Changing a minibinder against a DUF4440 domain protein

The starting design is a 91-residue minibinder that lays one helix and one strand against its target, a DUF4440 domain-containing protein from Bacillales.

Target: MFNYEQVHLNSKHRLDKTYLDYLHSDFKEIGHSGNIITKNDLYFIELNTFDYEIIDFEYKSLSDNCRLSVYTLINYTTNRNSRRSLLWLWYDDDWKLYFHQGTPLN

Starting design: SPRVLRVLAAALPHVAFILGDRFSPDLGRRFRAVFADVLAEMERRVAAGEVKDGDVREVTVKFRGDRVVVTVVTKSGRATIEPELPPPAPQ

Predicted structure:
Amino acid sequence: MFNYEQVHLNSKHRLDKTYLDYLHSDFKEIGHSGNIITKNDLYFIELNTFDYEIIDFEYKSLSDNCRLSVYTLINYTTNRNSRRSLLWLWYDDDWKLYFHQGTPLN
Amino acid sequence: SPRVLRVLAAALPHVAFILGDRFSPDLGRRFRAVFADVLAEMERRVAAGEVKDGDVREVTVKFRGDRVVVTVVTKSGRATIEPELPPPAPQ
């Protein structure tokens, strides 16, 4: 079972790694075990697809160049649900994902 | 143009991108379809004096199923708009 804490859920983006284009160069993710995953780490990781649902989505504009999004992920493949937070920064003329952390709901 | 409109106009496309990535391309597209309505309603409220323009403290967009709530907060108050999403595309 590959780490489902990974930030990108869209199956096409996960399989062909186009999701890397959305990541800030200094991107970090904290996994469920407390491990740090960087953008460079994701280059070498093959992500699995899964069946999921997103509920209770919330987006906040914190400043002109900083955004926060939060949602609950229902994972039908693993039956492990989580609450996810994502911090987006304006960087290199686009919104880049700077930080992601999922917290297990179990 | 009013500050509340500029901030809202910048936030809405980013939300639609995230929805397409996290939920589905269909939901992202359906949210894009209501941008004009959300901006027009906010513009109407500002012109009518129902919303006082000023520095924006917060823009929030919340989804629960197909129900969407857009909130803008300034020092002078809070404005909430609940646009009606078009139905999903046929399968």

The binder's first helix rests on a largely aromatic target surface that includes Tyr22, Phe57, Tyr59 and Trp88. Its first strand pairs, backbone to backbone, with target Phe57, Tyr59 and Ser61. All structures and binding outcomes here come from computation, not measurement.

1. Q: Binder His14 hydrogen-bonds to target Tyr59, Phe63 touches target Phe57, and Arg64 pairs with target Asp56. Is changing histidine 14 to glutamate, phenylalanine 63 to tyrosine and arginine 64 to methionine tolerated without loss of affinity? A: No, predicted affinity falls sharply. No reliable placement emerges, and the three effects cannot be separated.

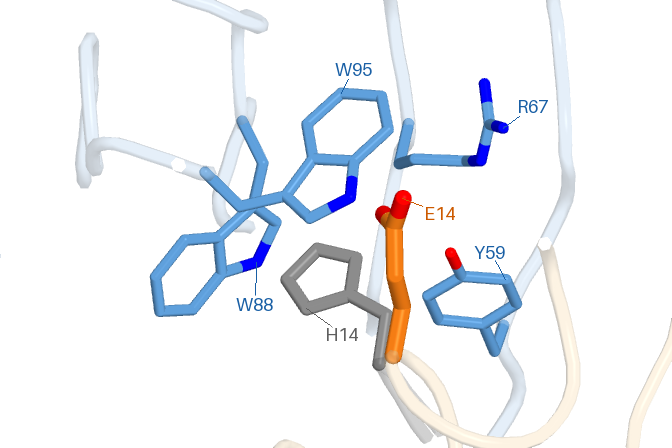
Histidine 14 to glutamate, overlaid on the earlier pose, with the old side chain gray, the new one orange, and target Tyr59, Arg67, Trp88 and Trp95 blue. Here and below, any dashes link polar atoms that lie close in one sampled model; the text follows the consensus of the predictions, so the two can differ.

2. Q: Binder Phe17 touches target Tyr22 and Trp88, Arg22 hydrogen-bonds to target Val7 and Tyr71, and Phe23 touches target Ile54 and Phe57. State whether changing phenylalanine 17 to lysine, arginine 22 to phenylalanine and phenylalanine 23 to leucine is favourable or unfavourable for binding. A: Strongly favourable in the prediction; this becomes the running best. Lys17 keeps target Tyr22, Phe22 meets target Tyr22 and Trp88, and Leu23 adds contact with target Tyr71 and a backbone hydrogen bond to target Tyr52. Binder Asp21 also bonds to target Tyr22. Together the changes probably improve the hydrophobic fit.

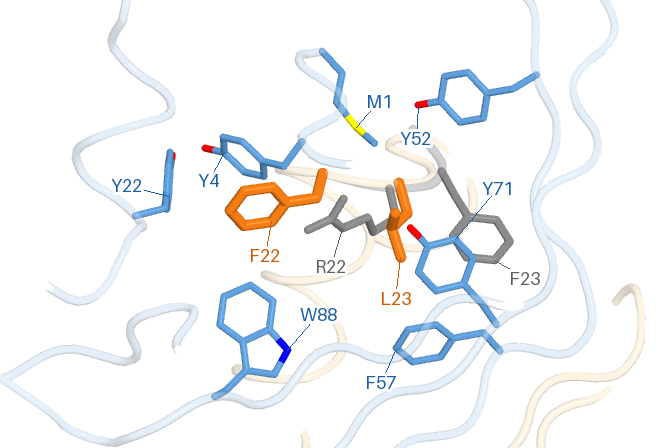
Arginine 22 to phenylalanine and phenylalanine 23 to leucine, near target Tyr22, Tyr71 and Trp88.

3. Q: Binder Arg57, on the strand, has no lasting target contact. Is this binder improved by arginine 57 to glutamine? A: It appears not; predicted binding hardly changes, and arginine stays. Glutamine makes no lasting contact either, which probably explains this.

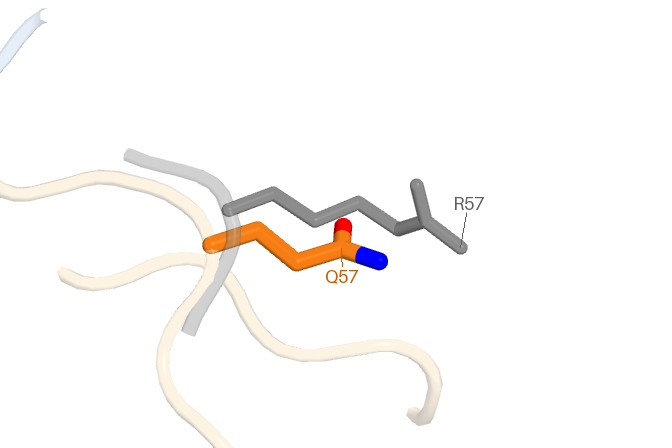
Arginine 57 to glutamine, with no target residue close enough to draw.

4. Q: Binder His14 lies against target Tyr59 and Arg67, while Leu23 and Phe63 share target Phe57. If the running best acquires histidine 14 to arginine, leucine 23 to arginine and phenylalanine 63 to tryptophan, which direction would binding move? A: Steeply downward, by prediction. The binder cannot be placed with confidence; added charge, added bulk or both may be responsible.

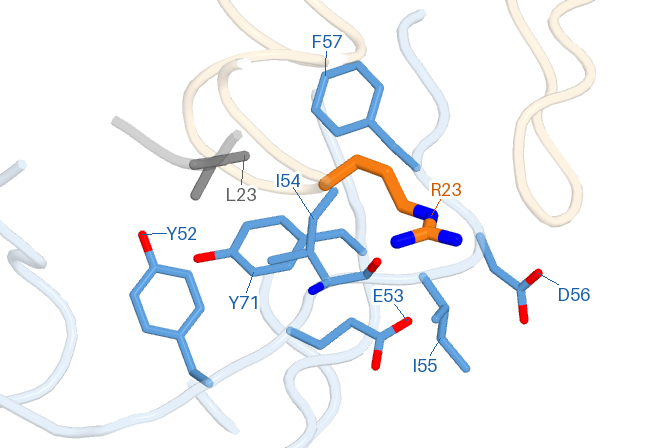
Leucine 23 to arginine, overlaid on the earlier pose near target Ile54, Phe57 and Tyr71.

5. Q: Binder Leu23 nestles among target Ile54, Phe57 and Tyr71. True or false: leucine 23 to valine strengthens binding to the target. A: False; modelled binding gets weaker, and leucine stays. Valine keeps target Ile54 and Phe57 but loses Tyr71 and the bond to Tyr52, presumably because it is too short to fill the site.

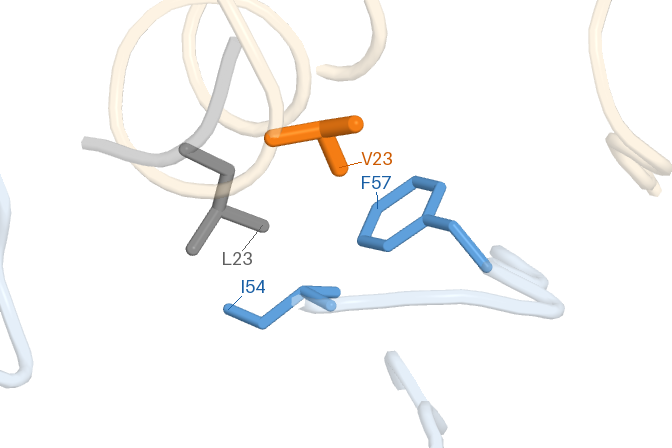
Leucine 23 to valine, with the old binder overlaid on the new pose, near target Ile54 and Phe57.

6. Q: Binder Leu23 occupies that same pocket, Glu58 touches target Lys60, and Arg64 forms salt bridges with target Asp56 and Glu58. Verdict on leucine 23 to phenylalanine, glutamate 58 to arginine and arginine 64 to phenylalanine? A: Predicted to be highly detrimental. No dependable binding arrangement is found. Removing salt bridges and putting positive charge near target Lys60 could both contribute.

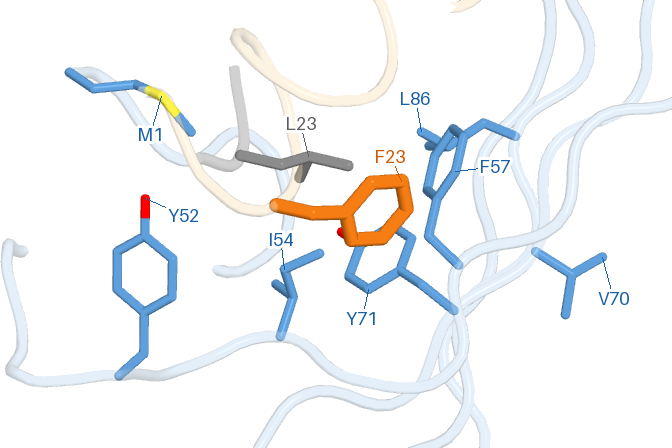
Leucine 23 to phenylalanine, overlaid on the earlier pose near target Ile54, Phe57 and Tyr71.

7. Q: Binder His14 sits among target Tyr59, Arg67, Trp88 and Trp95. Is histidine 14 to arginine alone tolerated without loss of affinity? A: No, much of the computed affinity is lost. The binder's position becomes uncertain. A long, positive side chain probably crowds this site and repels target Arg67.

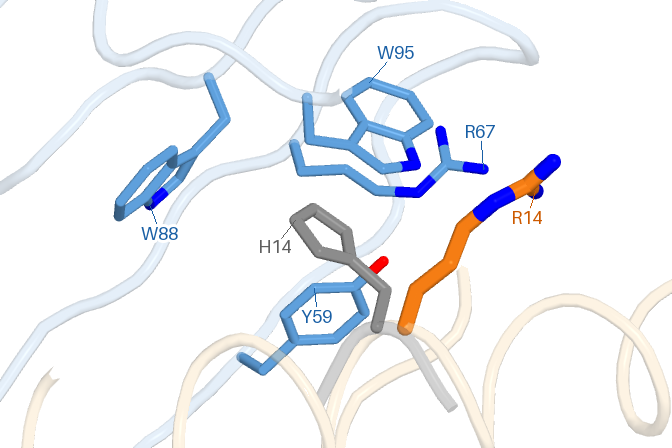
Histidine 14 to arginine, near target Tyr59, Arg67, Trp88 and Trp95.

8. Q: Binder Leu23 contacts target Ile54, Phe57 and Tyr71. State whether leucine 23 to arginine alone is favourable or unfavourable for binding. A: Very unfavourable, as modelled. Arginine trades that packing for a hydrogen bond to the backbone of target Ile54, and the binder shifts. The hydrophobic pocket seems ill suited to a charge.

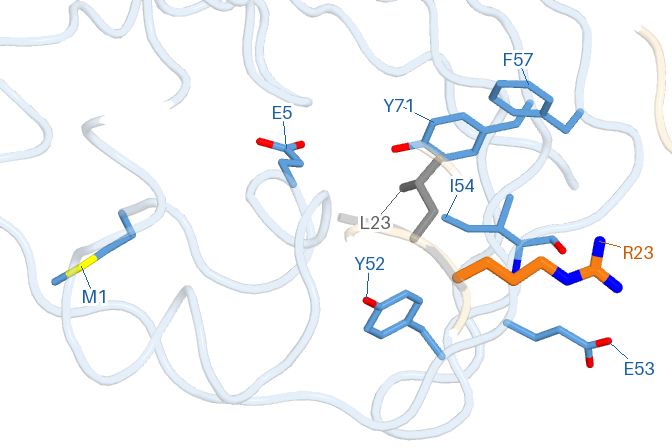
Leucine 23 to arginine, near target Tyr52, Ile54, Phe57 and Tyr71.

9. Q: Binder Leu19 and Leu23 both touch target Phe57, and Val59 pairs with target Ser61. Is this binder improved by leucine 19 to tyrosine, leucine 23 to valine and valine 59 to leucine? A: It appears not; predicted binding worsens greatly. Tyr19 and Leu59 keep those partners, but Val23 touches only target Ile54. Given step 5, valine likely accounts for part of the loss.

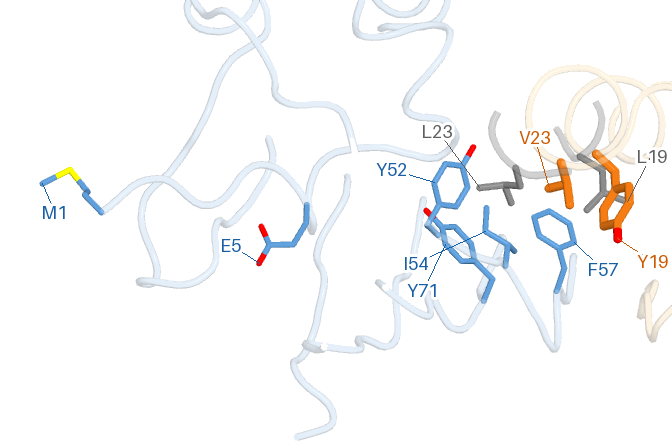
Leucine 23 to valine and leucine 19 to tyrosine, near target Ile54, Phe57 and Tyr71.

10. Q: Binder Gly20 has no regular target partner, whereas Leu23 and Phe63 lean on target Phe57. Supposing the running best acquires glycine 20 to serine, leucine 23 to proline and phenylalanine 63 to methionine, which way would binding move? A: Far downward, the prediction suggests. Ser20 remains unengaged and Met63 keeps target Phe57, but Pro23 only grazes the pocket, and binder Phe22 leaves target Tyr22 and Trp88. Proline may distort the helix end, though its effect is not isolated.

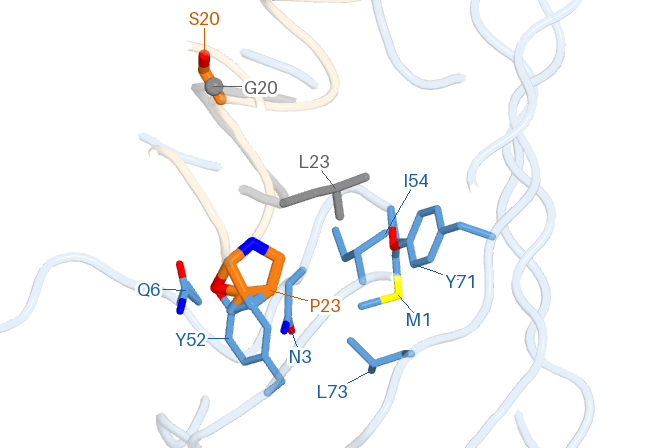
Leucine 23 to proline and glycine 20 to serine, near target Tyr52, Ile54 and Tyr71.

11. Q: Binder Pro25, in the second helix, makes no consistent target contact. True or false: proline 25 to threonine strengthens binding. A: False; computed binding is essentially unchanged, and proline stays. Threonine is equally uninvolved, and a new contact between binder Leu27 and target Ile54 apparently adds little.

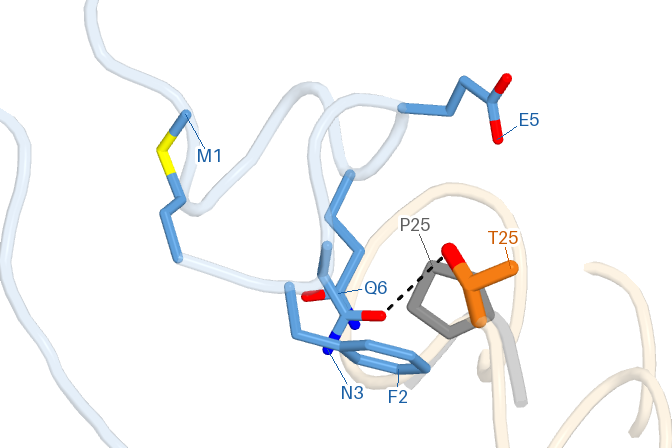
Proline 25 to threonine, near target Met1, Phe2 and Asn3.

12. Q: Binder Phe63 packs against target Phe57 and pairs with its backbone. Verdict on phenylalanine 63 to lysine? A: Severely detrimental to predicted binding. Lysine keeps both contacts, although binder Leu23 loses target Tyr71 and binder Val59 loses a hydrogen bond to target Ser61. These differences hardly explain so large a drop; charge beside the hydrophobic patch may be costly.

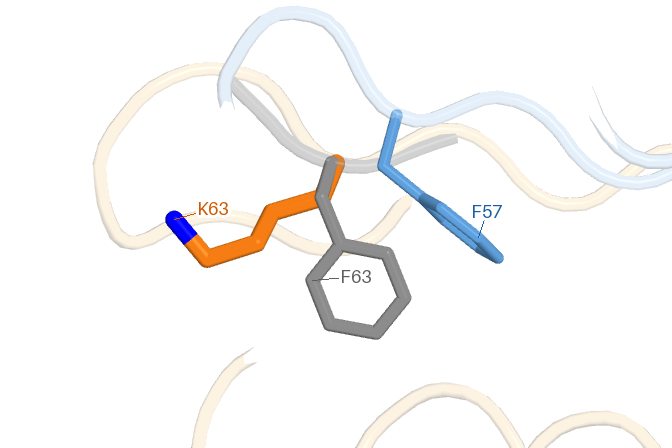
Phenylalanine 63 to lysine, beside target Phe57.

13. Q: Binder Ala11, on the first helix, only brushes target Tyr59. Is alanine 11 to aspartate tolerated without loss of affinity? A: Yes, and predicted affinity even improves, so the change joins the running best. Asp11 packs against and hydrogen-bonds to target Tyr59 and forms a salt bridge with target Arg67. Binder Lys17 also gains one with target Asp94. Complementary charge is the likely benefit.

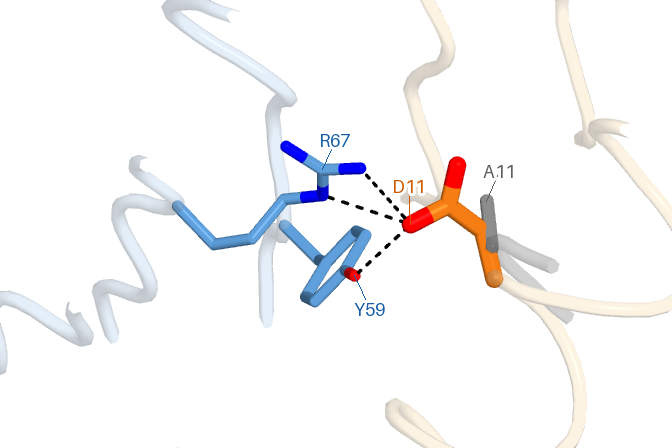
Alanine 11 to aspartate, near target Tyr59 and Arg67.

14. Q: Binder Lys17 touches target Tyr22 and pairs with target Asp94. State whether lysine 17 to arginine is favourable or unfavourable for binding. A: Neither; it looks neutral in the model, and lysine stays. Arginine preserves both interactions, suggesting that either long, positive side chain serves.

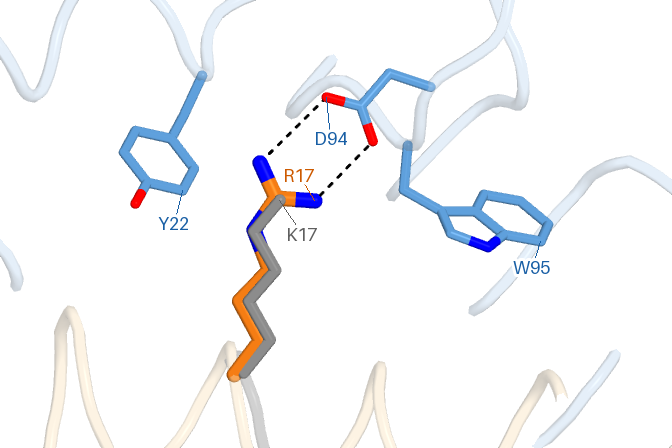
Lysine 17 to arginine, near target Tyr22, Asp94 and Trp95.

15. Q: Binder Val61 rests against target Tyr59 and pairs with its backbone. Is this binder improved by valine 61 to isoleucine? A: It appears not; expected binding holds level, and valine stays. The contacts are the same, probably because both branched side chains suit a strand.

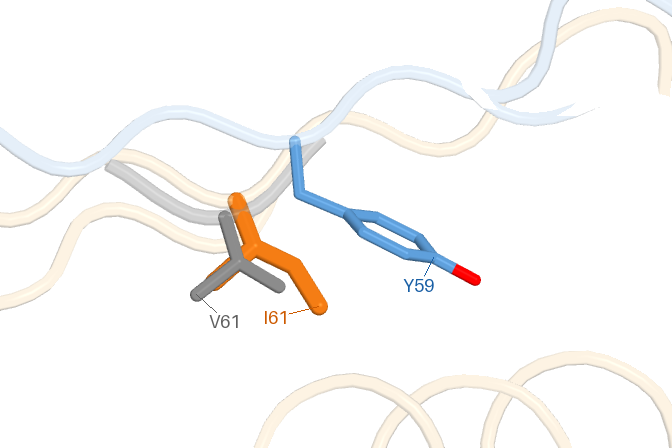
Valine 61 to isoleucine, beside target Tyr59.

16. Q: Binder Phe22 touches target Tyr22 and Trp88, while Leu23 and Phe63 meet target Phe57. If the running best acquires phenylalanine 22 to arginine, leucine 23 to proline and phenylalanine 63 to glycine, where would binding go? A: Sharply downward, as computed. The binder shifts, Arg22 turns to target Tyr52, Pro23 disengages, and Gly63 keeps only its backbone bond. The combined loss of hydrophobic packing is a plausible cause.

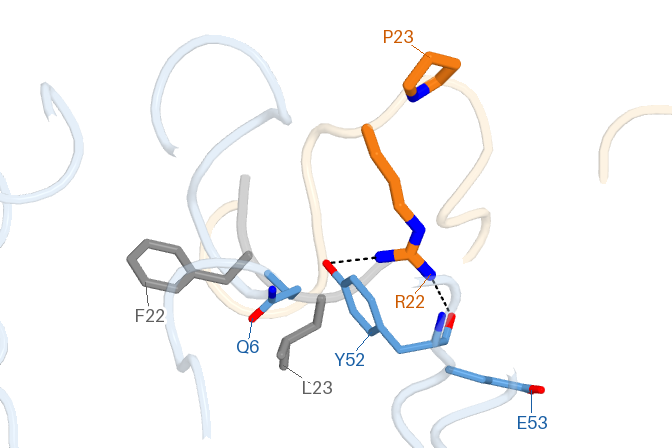
Phenylalanine 22 to arginine and leucine 23 to proline, with the old binder overlaid on the new pose, near target Gln6, Tyr52 and Glu53.

17. Q: Binder His14 hydrogen-bonds to target Tyr59, Lys17 pairs with target Asp94, and Asp21 hydrogen-bonds to target Tyr22. True or false: changing histidine 14 to leucine, lysine 17 to arginine and aspartate 21 to isoleucine strengthens binding. A: False; predicted binding is about the same, so the running best stands. Both hydrogen bonds go, but Leu14 still touches target Tyr59, Arg67 and Trp95. Ile21 meets target His13 and Tyr22, and Arg17 adds a bond to the backbone of target Trp95. Gains may offset losses.

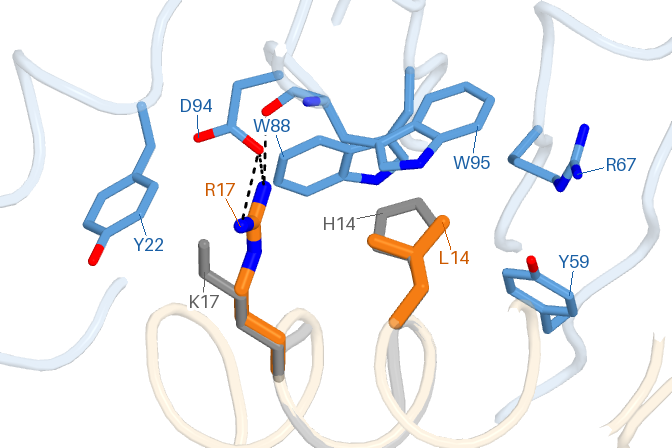
Histidine 14 to leucine and lysine 17 to arginine, near target Tyr22, Tyr59, Asp94 and Trp95.

18. Q: Binder His14 and Phe22 share target Trp88, and Leu23 touches target Ile54, Phe57 and Tyr71. Verdict on histidine 14 to arginine, phenylalanine 22 to histidine and leucine 23 to isoleucine? A: Strongly detrimental in the prediction. His22 keeps the old contacts and adds target His8, but Ile23 loses target Phe57. Arg14 loses target Tyr59 and Trp88 and sits near the like charge of target Arg67; given step 7, it is the leading suspect.

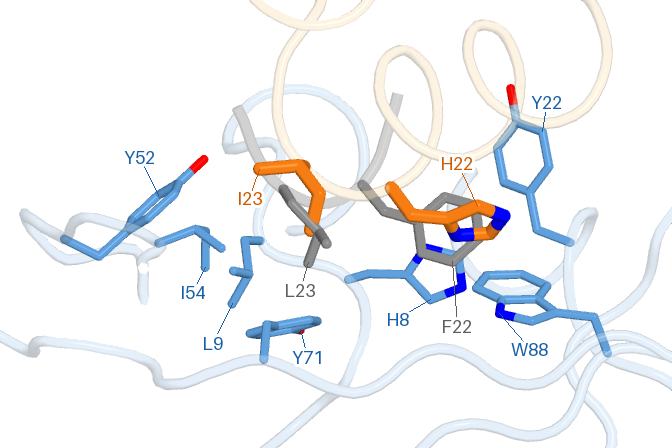
Phenylalanine 22 to histidine and leucine 23 to isoleucine, near target His8, Tyr22, Ile54 and Tyr71.

The best design overall comes from step 13 and is predicted to bind far better than the start. It carries alanine 11 to aspartate, phenylalanine 17 to lysine, arginine 22 to phenylalanine and phenylalanine 23 to leucine.

Final design: SPRVLRVLAADLPHVAKILGDFLSPDLGRRFRAVFADVLAEMERRVAAGEVKDGDVREVTVKFRGDRVVVTVVTKSGRATIEPELPPPAPQ

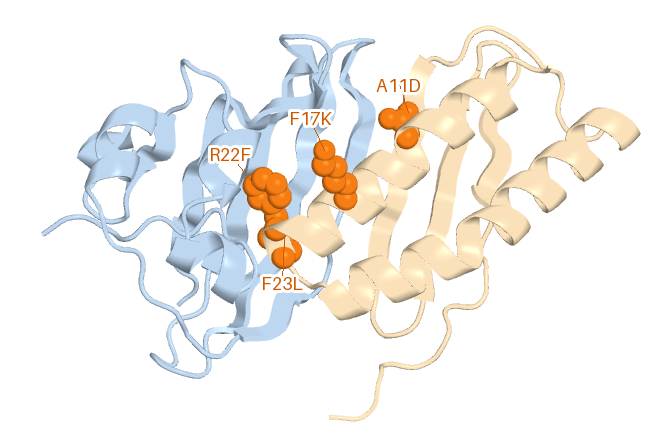
The final complex, with the target pale blue, the binder pale orange and side chains that differ from the start as orange spheres.

The predictions favour a binder whose helix covers the target's aromatic surface while its strand, at positions 59, 61 and 63, pairs with the target's backbone. For packing they favour leucine at binder position 23, phenylalanine at 63, and phenylalanine at 22, though that residue's contribution is never isolated. Charge appears useful where it has a partner: aspartate at 11 facing target Arg67, and lysine or arginine at 17 facing target Asp94. Binder position 14 suits histidine, with leucine tolerated in one combination. The predictions argue against arginine at 14, arginine or valine at 23, and lysine at 63, and, from combined changes only, against glutamate at 14 and proline at 23.